User: The target is a LytR/AlgR family response regulator transcription factor from Bacteroidota.

Target sequence: MKVYILEDEINILRYIISLVENIPYLQIVGYSAEVAKAKKELPELNPDLILADIQLRDGSSFQIFEDLDIDTQIIFVTAYDQFAIDALNLGAFGYLLKPIDPTTFNQTLDKCYRKQEQFRFDKNQF

Starting nanobody, numbered sequentially along the chain: QVQLQESGGGLVQPGGSLRLSCAASGTTRRLYAMGWYRQAPGKERELVASIISRRRINYAESVEGRFTISRDNVKNTLYLQMNSLKPEDTAMYYCRDFESLSWGQGTQVTVSS

The predicted pose of the binder on its target:
């Protein structure tokens, strides 16, 4: 599963990379701290999953998803807010709460992987 | 700082329609991810509809097929078209911007025979 990371804090980015590297079915294909860079890279890289902070150096990750009109799975990295989490859950987005717990990270990515595996199975049955 | 103002609430009979508006001010940035919530007396505030992007729109089960969320990016305004209204839809309705986590002040919707 190809992963792209949107994160503007270098220490958090390094931490996320280390967590992804411990999961053998994941492959990091790129990362960006900026909306502008991500908008150029994402169409060519065509990742299966985006791990996204909301705030980036030059804008918000919501701008990327609006402007590119992409269907890619998104897991948001966010501070706790129950009402925002409810909106993400309704939209079938995953989320990771800061500070990121390794056990929660692994469980969240496993759910995302199984959901994507189920989609491929259903598509093959029809 | 983003400021949100809801309008369009009122008293309506069952089966009627209302359109809520949420105007954003206090910012020059375009707003992308927004939602509508509602709170009935004695209940917790609950999500009604969300728009994360133009193709990522979701509804609570209780309103799906009856309510339509939409956004005017030129006016920086969020809408909720509410059709086939039921007494159970009676609540204070709030809009929210998910980037700033700002709330509006709310607009009352009352559905009674």

Model: Every structure and effect on binding described here is computed rather than measured.

User: What does E99W do in the binder's CDR3?

Model: Glu99 hydrogen-bonds to the target's Gln55 and Ser60 and rests against Phe62. With tryptophan, predicted binding is greatly reduced, so the starting design remains the reference. No reliable pose emerges, though losing those bonds while adding bulk may be too costly in this design.

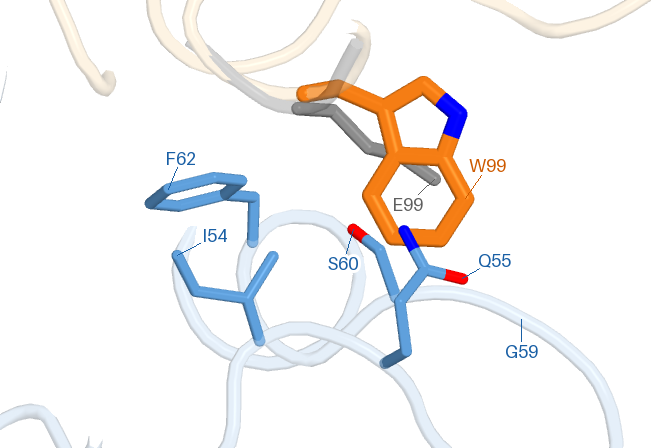
E99W is overlaid on the earlier pose, with the old side chain gray, the new one orange, and target residues including Gln55, Ser60 and Phe62 blue. Each close-up shows one of several predicted models, with close polar atoms joined by dashes; the discussion ignores those that don't recur across predictions.

User: What about R56Y, in CDR2?

Model: Arg56 hydrogen-bonds to the target backbone at Ile70 and Thr72 and touches Asp71 and Phe93. The variant ranks about level with the reference. Tyrosine keeps the Thr72 bond and lies against the target's Phe65, Ile70, Asp71 and Ile74, so added packing may offset the lost bond.

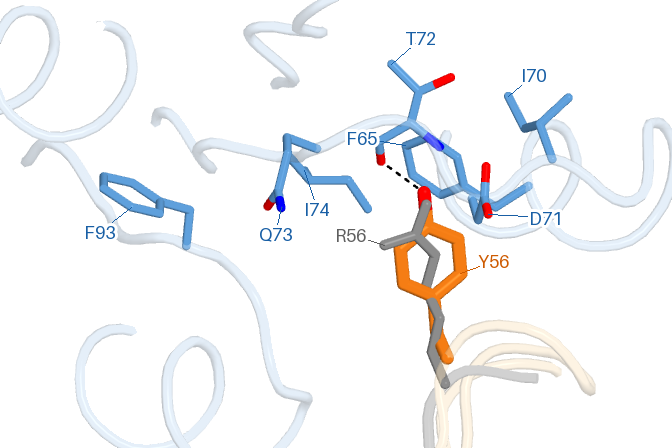
R56Y is shown with target residues including Phe65, Ile70, Thr72 and Ile74.

User: And R54I, in the same loop?

Model: Arg54 forms a salt bridge with the target's Asp69, and its backbone bonds to Glu66. Predicted binding is essentially unchanged. Isoleucine finds no lasting partner, and the binder's Arg55 also loses Asp69. New contacts with the target's Leu90 and Glu66 may compensate, or these salt bridges may contribute little.

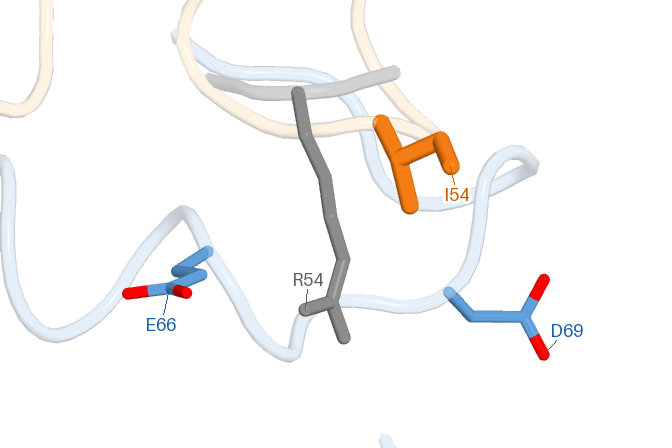
R54I is shown beside the target's Glu66 and Asp69.

User: How does F98N fare in CDR3?

Model: Phe98 sits against the target's Phe62 and Ala87. By the model, the variant is about as likely to bind. Asparagine touches the target's Ala84 instead, while the binder gains contacts at Phe83 and Asp86 and loses polar links from CDR2. These changes do not clearly explain why the ring is dispensable here.

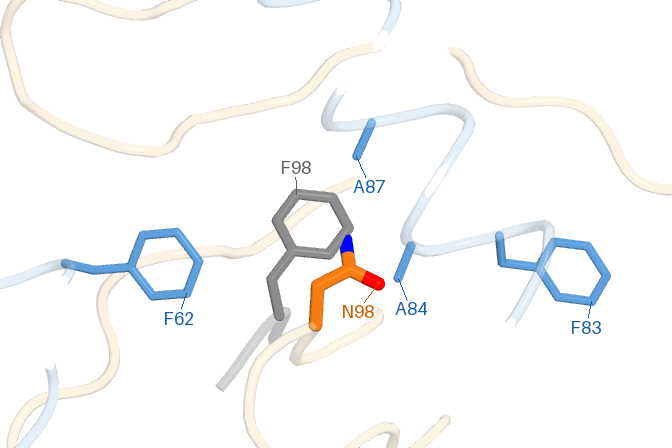
F98N appears with the target's Phe62, Phe83, Ala84 and Ala87.

User: What happens with N58R, in CDR2?

Model: Asn58 leans on the target's Leu90. The ranking hardly moves. Arginine only grazes the target's Leu88, Asn89 and Gly91, which suggests that its long, charged side chain finds no firm partner in that region.

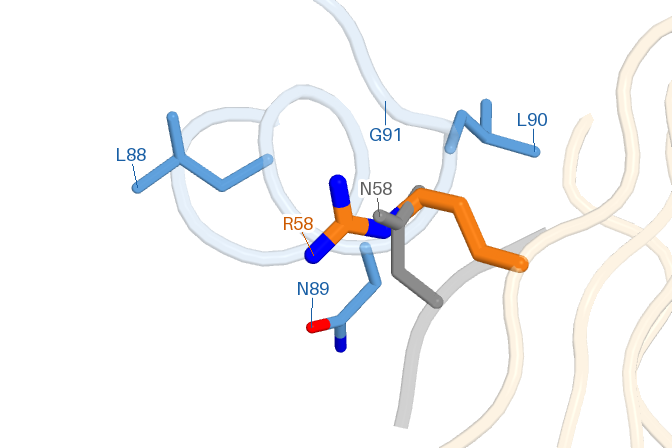
N58R is shown near the target's Leu88, Asn89, Leu90 and Gly91.

User: What does the pair Y32H/I52V do?

Model: Tyr32, in CDR1, touches the target's Phe62, Gln63 and Glu66, while Ile52, in CDR2, touches its Phe62 and Phe93. Predicted binding stays about the same. Histidine keeps the tyrosine's partners and adds a hydrogen bond to Glu66, and valine meets the target's Phe62 and Leu90. Both may preserve enough packing, though their effects cannot be separated.

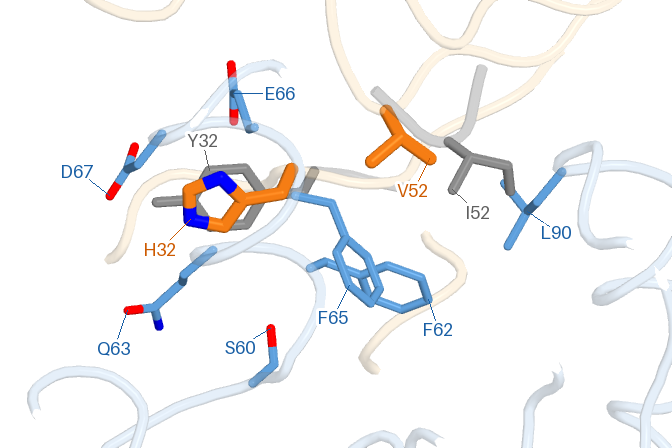
Y32H/I52V is shown with target residues including Phe62, Gln63, Glu66 and Leu90.

User: How about R56Q?

Model: Arg56 bonds to the target backbone at Ile70 and Thr72, beside Asp71 and Phe93. This step ranks about the same as the reference. Glutamine retains only the Phe93 contact, so the backbone bonds seem unnecessary in the starting design.

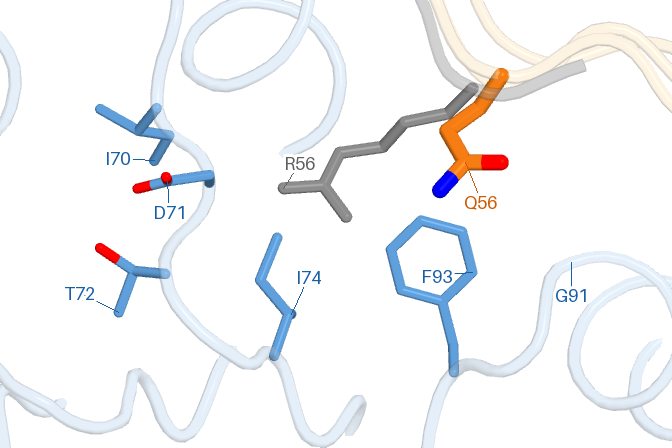
R56Q appears among target residues including Ile70, Asp71, Thr72 and Phe93.

User: And Y32N/R54S?

Model: Tyr32 lies along the target's Phe62, Gln63 and Glu66, and Arg54 engages its Glu66 and Asp69. The pair leaves predicted binding much as it is. Asparagine keeps the tyrosine's neighbours, and the binder's Ser53 and Ser54 hydrogen-bond to Asp69, plausibly standing in for the salt bridge. The reference is still the starting design.

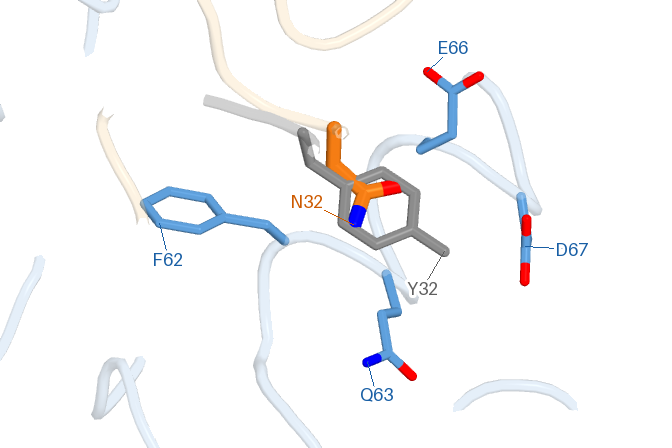
Y32N is shown with the target's Phe62, Gln63, Glu66 and Asp67.

User: What does N58K do?

Model: Asn58 has the target's Leu90 as its partner. The lysine variant ranks higher and becomes the reference. Lys58 hydrogen-bonds to the target backbone at Leu88 and lies against Asn89. The binder's Ser50 and Ile52 now meet Leu90, while the salt bridges to the target's Asp69 disappear. Backbone carbonyls near the end of a helix are often free to accept a bond, and lysine's compact tip may fit there better than arginine's broad one.

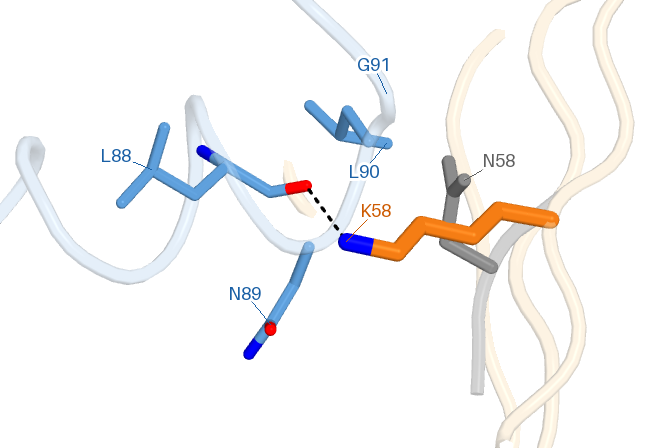
N58K is shown near the target's Leu88, Asn89, Leu90 and Gly91.

User: What about R56F on that design?

Model: Arg56 now bonds to the target backbone at Asp69 and Thr72 and touches Ile74. Predicted binding is reduced, so arginine stays. Phenylalanine settles against the target's Phe65, Leu90 and Phe93, the pose moves, and the binder's Tyr37, Leu47 and Ser50 lose the target's Asn89. Since tyrosine and glutamine are tolerated in the starting design, this rearrangement is a likelier cause than a strict need for arginine.

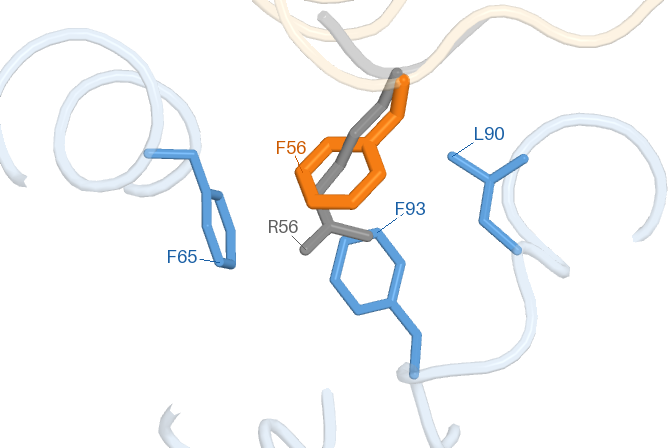
R56F is shown with the target's Phe65, Leu90 and Phe93, the old binder overlaid on the new pose.

User: How does Y32S/E99Y compare?

Model: Tyr32 touches the target's Phe62 and Gln63, and Glu99 bonds to its Ser60 beside Phe62. The model finds binding about equally likely, and neither substitution is kept. Serine hydrogen-bonds to the target's Glu66 and the backbone of Phe62, while Tyr99 covers the target's Ile54, Ser60 and Phe62. An aromatic residue can evidently fit at binder position 99 in this setting, perhaps trading a hydrogen bond for packing.

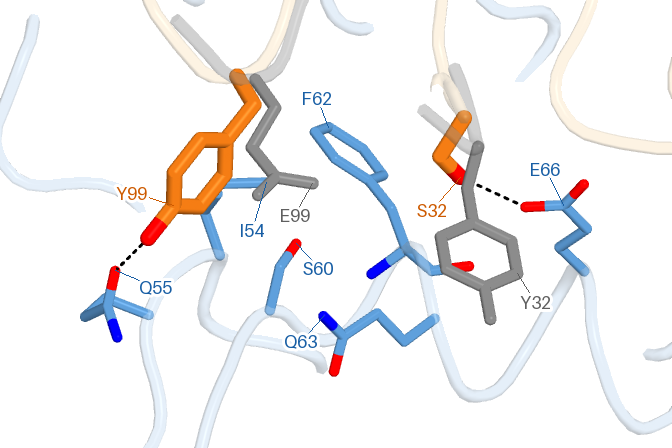
Y32S/E99Y appears with target residues including Ile54, Ser60, Phe62 and Glu66.

User: And I52L?

Model: Ile52 rests against the target's Phe65 and Leu90. Predicted binding is greatly improved, and Leu52 joins Lys58 in the reference. Leucine keeps both partners and also reaches the target's Phe62. The two side chains are the same size, but leucine branches farther from the backbone, which probably fits this hydrophobic patch more closely.

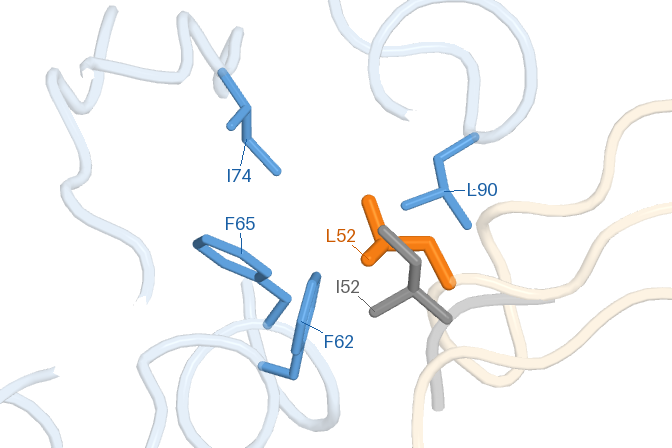
I52L is shown with the target's Phe62, Phe65, Ile74 and Leu90.

User: What happens with L52S?

Model: Leu52 contacts the target's Phe62, Phe65 and Leu90. By the model, the serine variant is far less likely to bind, so leucine stays. Its placement is too uncertain to assign contacts, but a small polar side chain would presumably leave the hydrophobic patch unfilled.

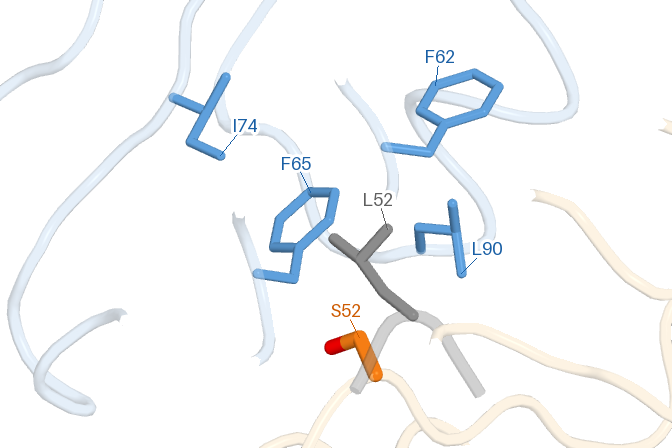
L52S is shown with the target's Phe62, Phe65, Ile74 and Leu90.

User: How about A33M, in CDR1?

Model: Ala33 sits against the target's Phe62 and Leu90. This substitution ranks far lower and is dropped. Methionine touches the same residues, but the binder's Tyr32 and Leu52 both lose Phe62. The longer side chain probably crowds a spot where a methyl group is enough, displacing its neighbours.

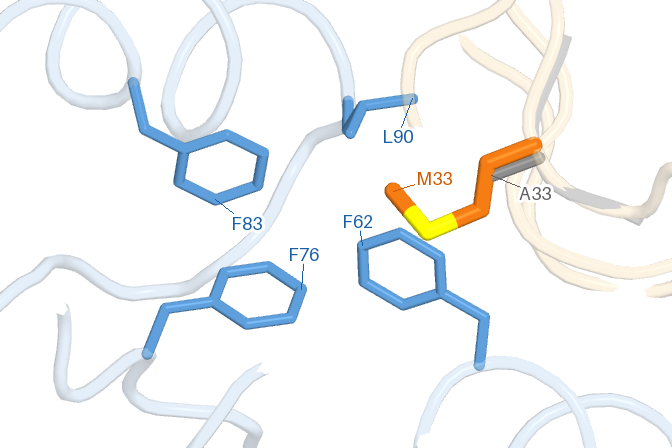
A33M appears with the target's Phe62, Phe76, Phe83 and Leu90.

User: What does L52M/E99W do?

Model: Leu52 touches the target's Phe62, Phe65 and Leu90, and Glu99 bonds to its Ser60 and meets Phe62. The pair improves predicted binding, and both substitutions enter the reference. Met52 keeps leucine's partners and extends to the target's Ile74 and Phe76. Trp99 spreads over the target's Gly59, Ser60, Phe62 and Gln63, and the binder's Phe98 gains contact with Phe62.

Deeper reach and broader coverage may both help, but neither substitution can be credited alone. E99W by itself ranks far lower in the starting design, so its effect appears to depend on the rest of the binder, which now carries Met52 and Lys58.

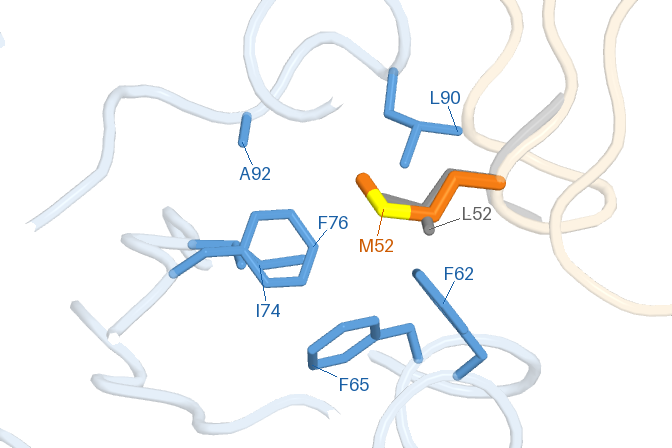
L52M is shown with target residues including Phe62, Phe65, Ile74, Phe76 and Leu90.

User: And F98Y?

Model: Phe98 lies against the target's Phe62, Asp86 and Leu90. Predicted binding is practically unchanged, and the reference keeps phenylalanine. Tyrosine has the same partners, while the binder's Trp99 loses Phe62. The added hydroxyl makes no hydrogen bond to the target, which may be why it brings no gain.

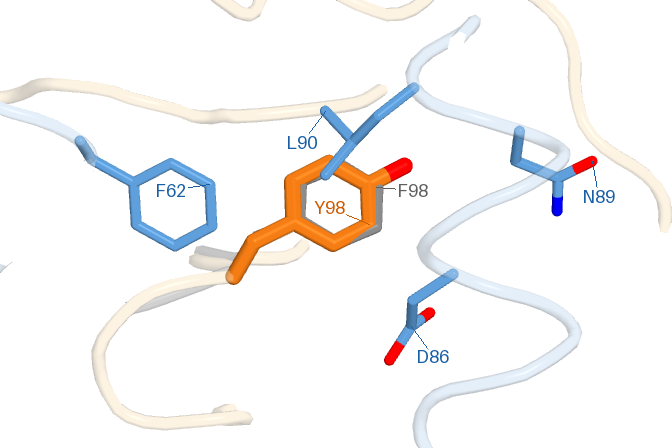
F98Y appears with the target's Phe62, Asp86, Asn89 and Leu90.

User: Which design ranks highest overall?

Model: It is the starting nanobody with I52M/N58K/E99W. It ranks far above the start, and its interface is predicted with confidence.

Final sequence: QVQLQESGGGLVQPGGSLRLSCAASGTTRRLYAMGWYRQAPGKERELVASIMSRRRIKYAESVEGRFTISRDNVKNTLYLQMNSLKPEDTAMYYCRDFWSLSWGQGTQVTVSS

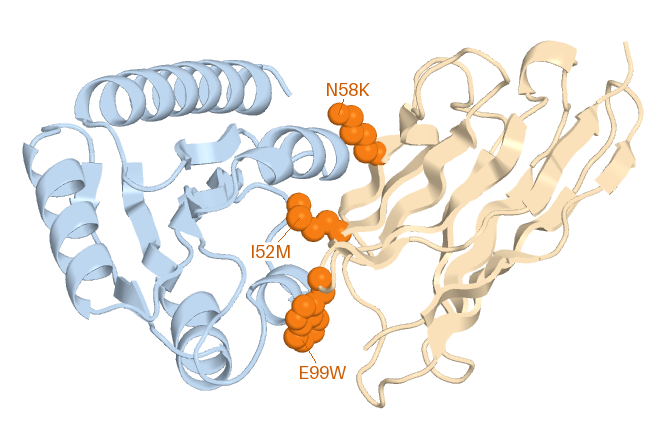
The whole final complex shows the target in pale blue and the binder in pale orange, with side chains that differ from the start as orange spheres.

User: What does this target want from a binder?

Model: The predictions favor close hydrophobic packing around the target's Phe62, Phe65 and Leu90. Binder position 52 suits leucine, or methionine reaching toward Ile74 and Phe76 when paired with Trp99. Beside it, position 33 favors small alanine over methionine. At position 58 they favor lysine, which bonds to the target backbone at Leu88, whereas arginine brings no gain. Position 99 can cover the target's Ser60 and Phe62 with an aromatic ring, but this is seen only alongside other substitutions.

Binder positions 32, 54 and 98 are more forgiving in the designs where they vary, and salt bridges to the target's Asp69 appear expendable. The predictions argue against a small polar residue at 52, bulk at 33, tryptophan at 99 in the otherwise unchanged nanobody, and phenylalanine at 56, which comes with a shifted pose and lost contacts at the target's Asn89.